# Fitting a nanobody to the helical face of DhaL

A binder at this site has to cover exposed hydrocarbon on a set of helices while accommodating the charged and polar groups around it, including those of a neighboring loop. Burying hydrocarbon is generally favorable, but polar groups give up water at a cost.

The target is DhaL, the ADP-binding subunit of the PEP-dependent dihydroxyacetone kinase from Petrotoga: MSCFGVKELAELLQSAVDSIQKIGGAKQGDKTLLDALIPAVLSLKISADAGVALSVAVRKSAQASTFGAEQTKYIVATRGRASYLGERSLQFPDAGATAIGIIFTQIANDIFQNSDGN

The starting nanobody is: QVQLVETGGGLVQPGGSLKLSCAASGSTFGILAMGWYRQAPGKQRELVATMLNSGIIYSEDSVKGRFTISRDNAKNTVYLQMNSLKPEDTAVYYCNAYRYLGTFEQYWGQGTQVTVSS

Numbering is sequential along each chain, not by an antibody scheme. All structures and changes in binding come from computational prediction, not measurement. Substitutions are in the nanobody, and each candidate is built on and compared with the running best.

## 1. Tyr58 to Phe

Tyr58, in CDR2, lies against target Ser43, Ile46, Ser47 and Lys60 and hydrogen-bonds to both serines. Removing its hydroxyl is predicted to be advantageous, and Phe58 enters the running best. The ring keeps its neighbors without the hydrogen bonds, suggesting that packing is what counts here.

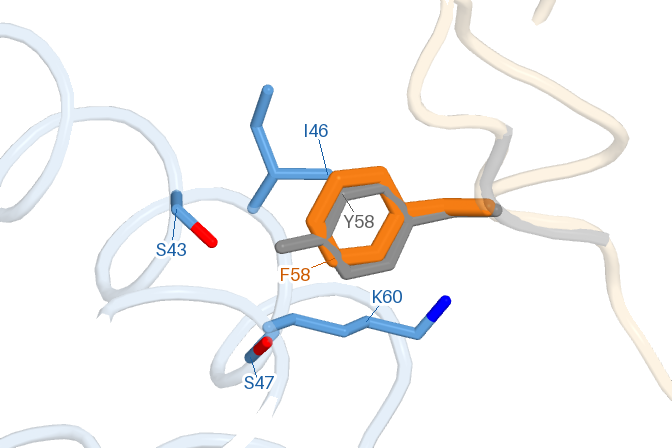
Tyr58 to Phe beside target Ser43, Ile46, Ser47 and Lys60, with the old side chain gray, the new one orange and the target blue. The close-ups each come from a single predicted structure, whose polar contacts are dashed; the description keeps to bonds found in a majority of the models.

## 2. Tyr100 to Val, Leu101 to Arg

In CDR3, Tyr100 hydrogen-bonds to target Gln21 and touches Gln28 and Ile38, while Leu101 has no consistent partner. The pair comes out ahead in the prediction and is carried forward. Val100 retains only Ile38. Arg101 lies along target Lys27, hydrogen-bonds to the Gln28 backbone and forms a salt bridge with Asp30. Engaging this loop plausibly helps, though neither substitution is tested alone.

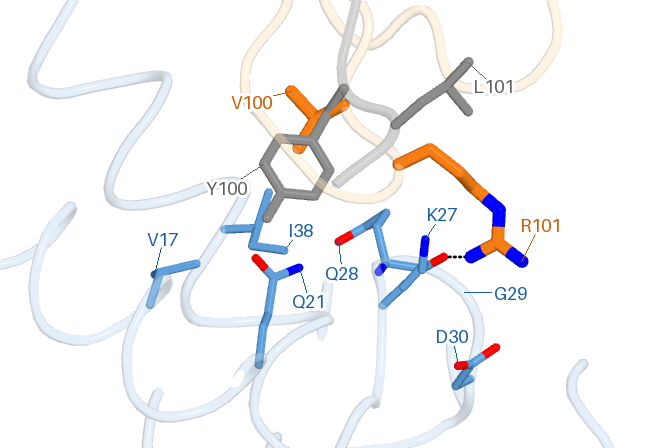
Tyr100 to Val and Leu101 to Arg, with target Gln21, Lys27, Gln28, Asp30 and Ile38.

## 3. Ala33 to Leu, Phe104 to Leu

Ala33, in CDR1, grazes target Leu42 and Ile46; Phe104, in CDR3, nestles among Gln14, Ile38, Val41, Leu42 and Lys45. This candidate is predicted to be severely damaging. No reliable bound arrangement emerges, so crowding at 33 and loss of the ring at 104 are only possible explanations.

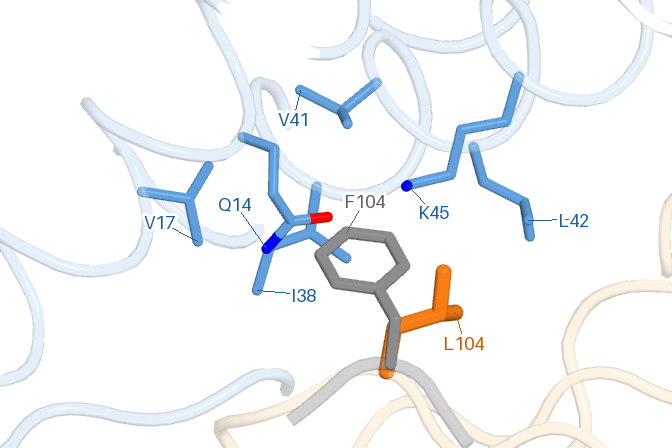
Phe104 to Leu, overlaid on the earlier design's pose, with target Gln14, Ile38, Val41, Leu42 and Lys45.

## 4. Leu32 to Met, Phe104 to Asn

Leu32, in CDR1, touches target Gln28 and Leu42, and Phe104 covers the patch around Ile38. The prediction puts the candidate far behind. Met32 trades Leu42 for Pro39, and Asn104 makes only a hydrogen bond to Gln14. A small amide is probably poor cover for this greasy patch, although Met32 may contribute.

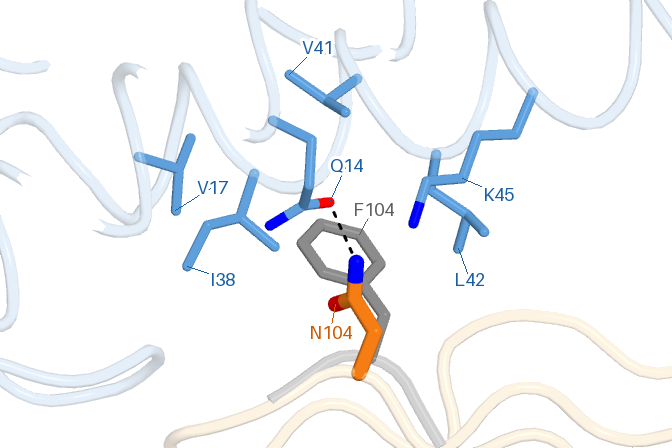
Phe104 to Asn, with target Gln14, Ile38, Val41, Leu42 and Lys45.

## 5. Ser54 to Ala, Arg101 to Gly

Ser54, in CDR2, rests on target Phe67, while Arg101 engages Lys27, Gln28 and Asp30. Together the substitutions are predicted to be very damaging. Ala54 still meets Phe67, but Gly101 only brushes Gln21 and Lys27, and nanobody Gly102 loses its backbone hydrogen bond to Gln21. Glycine's flexibility may unsettle CDR3.

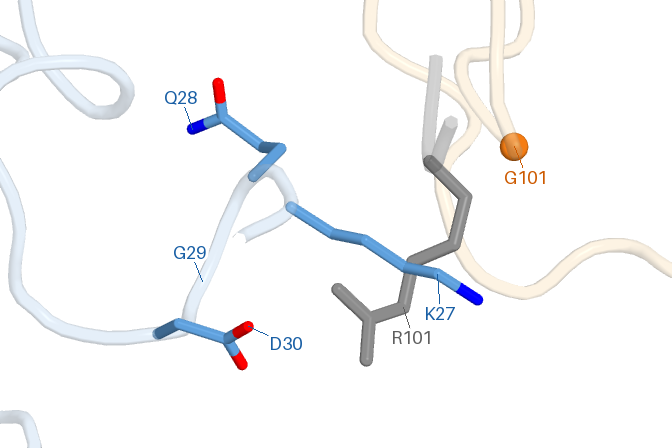
Arg101 to Gly, with the target loop from Lys27 to Asp30.

## 6. Phe58 to Tyr, Phe104 to Ile

Phe58 sits against target Ser43, Ile46, Ser47 and Lys60, and Phe104 spans the patch from Gln14 to Lys45. This pair falls far behind in the prediction. Tyr58 regains a hydrogen bond to Ser43, while Ile104 misses Gln14 and Val41. The reversion undoes an earlier gain, and isoleucine probably adds to the loss by covering less than a ring.

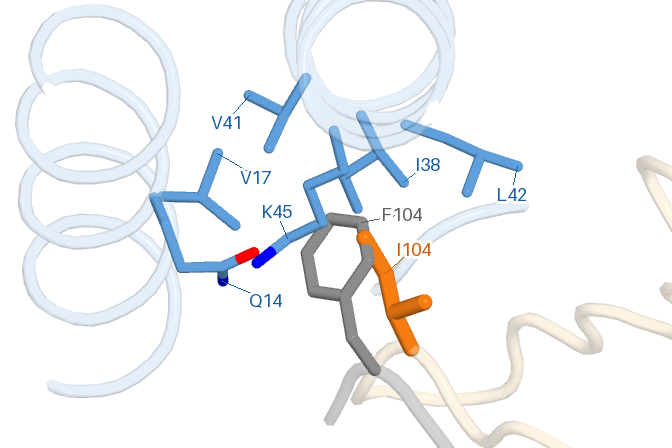
Phe104 to Ile, with target Gln14, Ile38, Val41, Leu42 and Lys45.

## 7. Ile57 to Met, Arg101 to Gln

Ile57, in CDR2, hydrogen-bonds through its backbone to target Lys60; Arg101 pairs with Asp30. The substitutions are predicted to be tolerated, without a gain, so the running best stands. Met57 preserves the backbone bond, and Gln101 only skims Gln21, Lys27 and Gln28. The salt bridge therefore seems dispensable, at least alongside Met57.

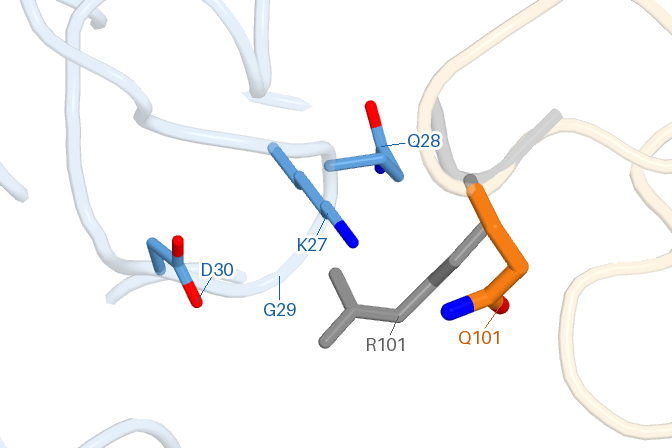
Arg101 to Gln, with target Lys27, Gln28, Gly29 and Asp30.

## 8. Gly30 to Tyr, Gly102 to Ala

Gly30, in CDR1, has no persistent contact, and the Gly102 backbone hydrogen-bonds to target Gln21. The prediction puts this candidate ahead, making it the running best. Tyr30 lightly touches target Gln28, while Ala102 keeps the bond and adds contact with Lys27. Replacing glycines may also stiffen the loops, but the credit cannot be divided.

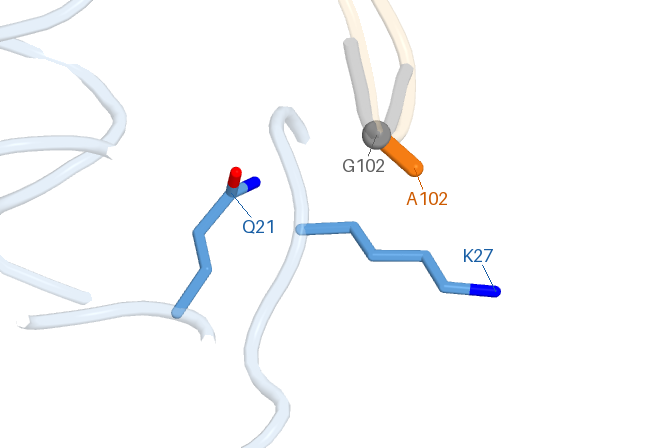
Gly102 to Ala, with target Gln21 and Lys27.

## 9. Leu52 to Phe, Arg101 to Lys

Leu52, in CDR2, contacts target Leu42 and Ser43. Arg101 holds Gln28 and Asp30, close to the like charge of Lys27. Predicted binding suffers heavily. Phe52 reaches Ile46 and Ala64 as well, but nanobody Leu32 loses target Gln28. Lys101 keeps the backbone-to-backbone bond without the salt bridge, perhaps leaving its charge uncompensated beside Lys27.

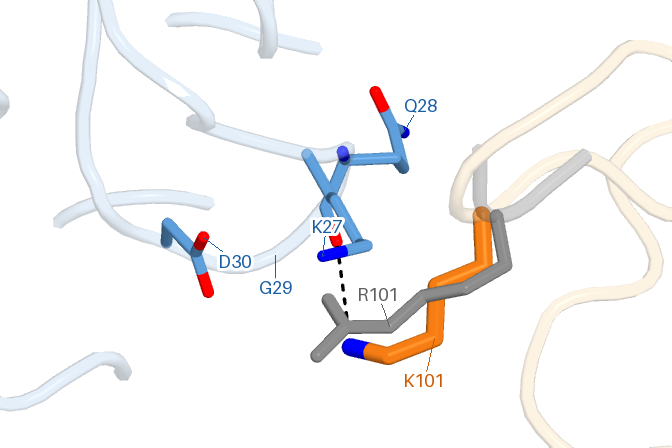
Arg101 to Lys, with target Lys27, Gln28, Gly29 and Asp30.

## 10. Leu52 to His, Ile56 to Val

Leu52 lies on target Leu42 and Ser43, and its CDR2 neighbor Ile56 on Lys60, Gln63 and Ala64. The candidate comes out behind in the prediction. His52 hydrogen-bonds to the Pro39 backbone and touches Leu42 and Ala64, while Val56 no longer reaches Ala64. The new bond may not repay burying a polar ring and shortening its neighbor.

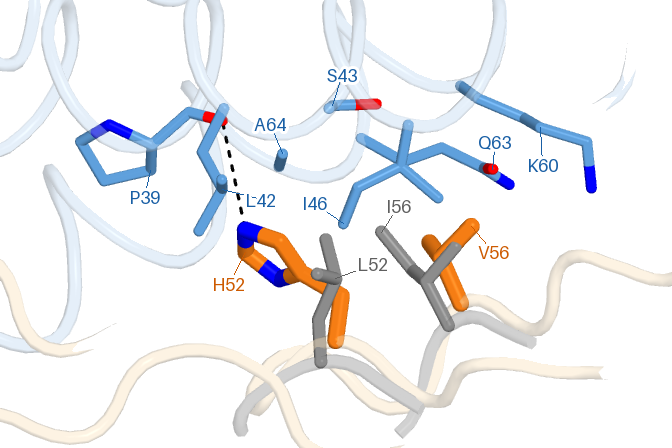
Leu52 to His and Ile56 to Val, with target Pro39, Leu42, Ser43, Lys60, Gln63 and Ala64.

## 11. Phe29 to Ser

Phe29, in CDR1, makes no lasting contact with the target. Serine is predicted to be neutral and is not carried forward. It finds no partner either, as expected for a position outside the interface.

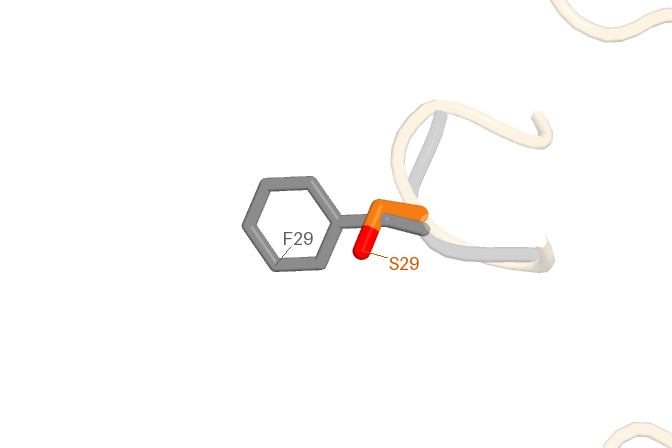
Phe29 to Ser, with no target residue near enough to draw.

## 12. Tyr98 to Lys, Val100 to Leu

In CDR3, Tyr98 leans on target Leu42 and Val100 on Ile38. Changing both is predicted to be highly damaging. Lys98 moves to Ile46, Leu100 spreads onto Gln14, Val41 and Leu42, and nanobody Arg101 loses its backbone-to-backbone bond with Gln28. Leucine may intrude on the patch Phe104 uses, or lysine may suit these nonpolar surroundings poorly.

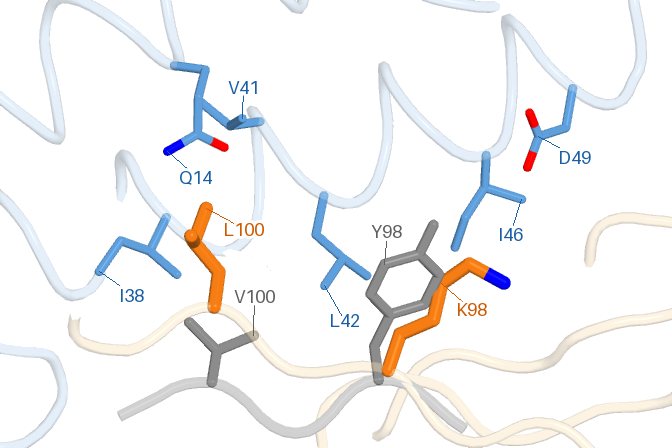
Tyr98 to Lys and Val100 to Leu, with target Gln14, Ile38, Val41, Leu42, Ile46 and Asp49.

## 13. Phe58 to His

Phe58 meets target Ser43, Ile46, Ser47 and Lys60 without hydrogen bonding. Histidine comes out level in the prediction, and Phe58 stays. His58 keeps these neighbors and bonds to both serines, much as tyrosine did. Such bonds seem to bring no net gain, though the contacts do not explain why histidine fares better than tyrosine.

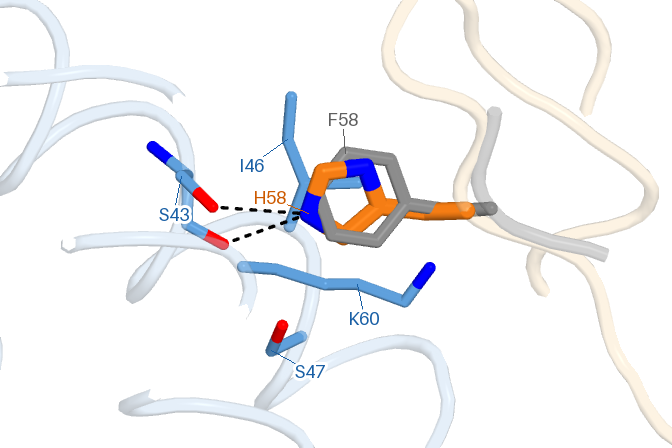
Phe58 to His, with target Ser43, Ile46, Ser47 and Lys60.

## 14. Leu52 to Val, Val100 to His

Leu52 covers target Leu42 and Ser43, while Val100 touches Ile38. The prediction places this candidate far behind. His100 still meets Ile38, but Val52 scarcely reaches Leu42 and Ile46. Backbone bonds from nanobody Ile57 to Lys60 and Arg101 to Gln28 disappear, suggesting that one or both substitutions disturb the overall seating.

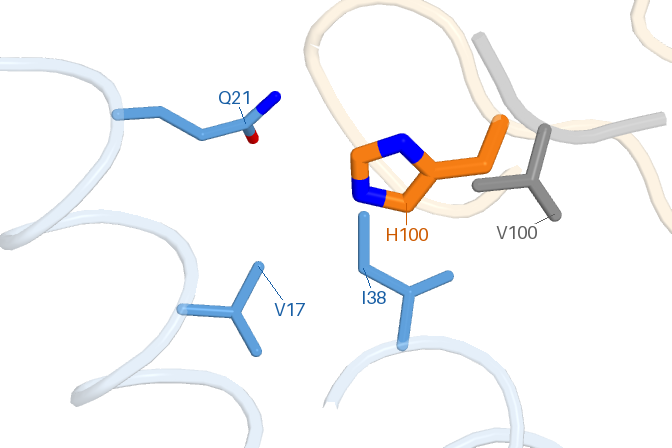
Val100 to His, with target Val17, Gln21 and Ile38.

## 15. Leu52 to Phe

Leu52, against target Leu42 and Ser43, now changes alone. Phenylalanine is predicted to be damaging. It adds Ile46, but nanobody Leu32 again loses target Gln28, so the ring may displace its neighbors. The setback is smaller than in candidate 9, implying that Lys101 carried its own cost there.

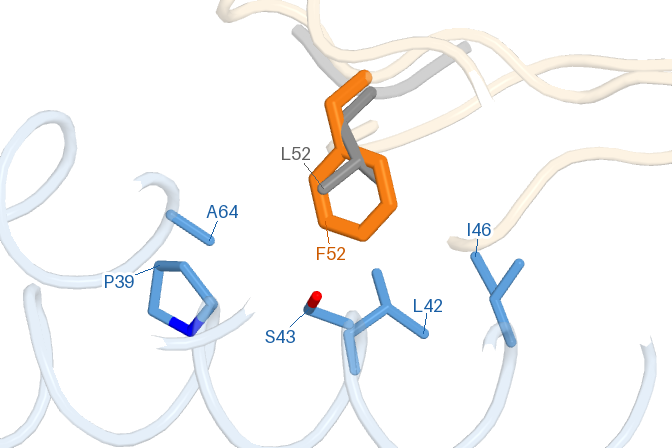
Leu52 to Phe, with target Pro39, Leu42, Ser43, Ile46 and Ala64.

## 16. Leu52 to Ile, Arg101 to Pro

Leu52 sits on target Leu42 and Ser43, and Arg101 runs along the Lys27 to Asp30 loop. The pair ends up far behind in the prediction. Ile52 only grazes Ile46 and Ala64, Pro101 retains just a backbone bond to Gln28, and nanobody Ala102 loses its bond to Gln21. Isoleucine's branching and proline's constrained backbone could each spoil the fit.

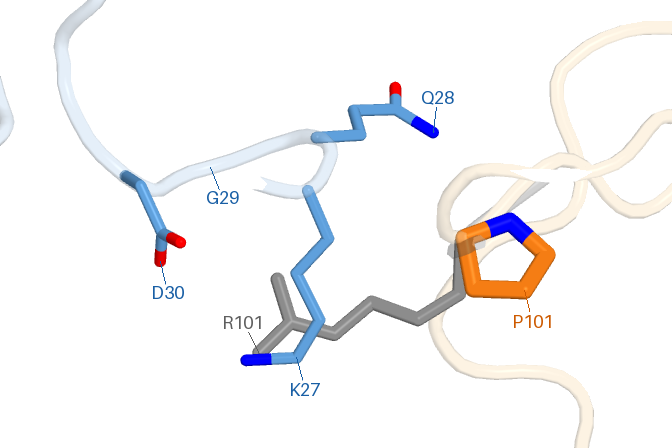
Arg101 to Pro, with target Lys27, Gln28, Gly29 and Asp30.

## What this target wants

The best design overall is candidate 8, carrying Tyr30, Phe58, Val100, Arg101 and Ala102. It has a confidently modelled interface and comes out far ahead of the start in the prediction.

Its sequence is: QVQLVETGGGLVQPGGSLKLSCAASGSTFYILAMGWYRQAPGKQRELVATMLNSGIIFSEDSVKGRFTISRDNAKNTVYLQMNSLKPEDTAVYYCNAYRVRATFEQYWGQGTQVTVSS

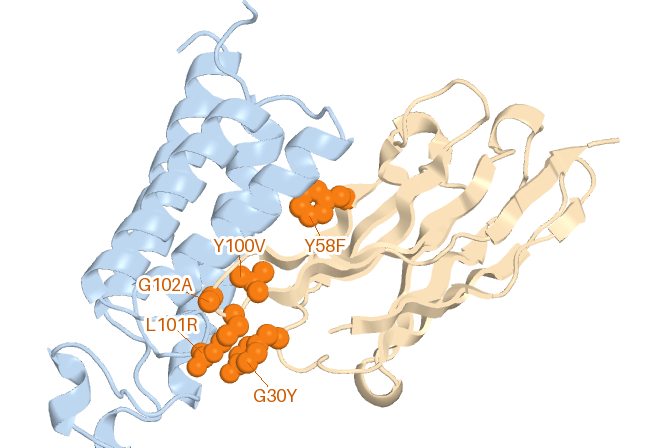
The final complex, with the target pale blue, the nanobody pale orange and the side chains that differ from the start as orange spheres.

The predictions favor well-fitted packing on the helices. Phenylalanine is preferred at nanobody position 104, over target Ile38, Val41 and Leu42, although its replacements were only tried in pairs. Position 58 suits phenylalanine or histidine against Ile46 and the serines. Position 52 suits leucine, beside Tyr98 and Val100 in the cover over the Ile38 to Ser43 stretch.

At the polar edge, the predictions favor Arg101 and Ala102, with backbone bonds to target Gln28 and Gln21. Glutamine at 101 appears acceptable, while candidates with glycine, proline or lysine there fare badly. The predictions also argue against smaller or polar residues at 104, extra bulk at 52, and treating added contacts or hydrogen bonds as gains in themselves.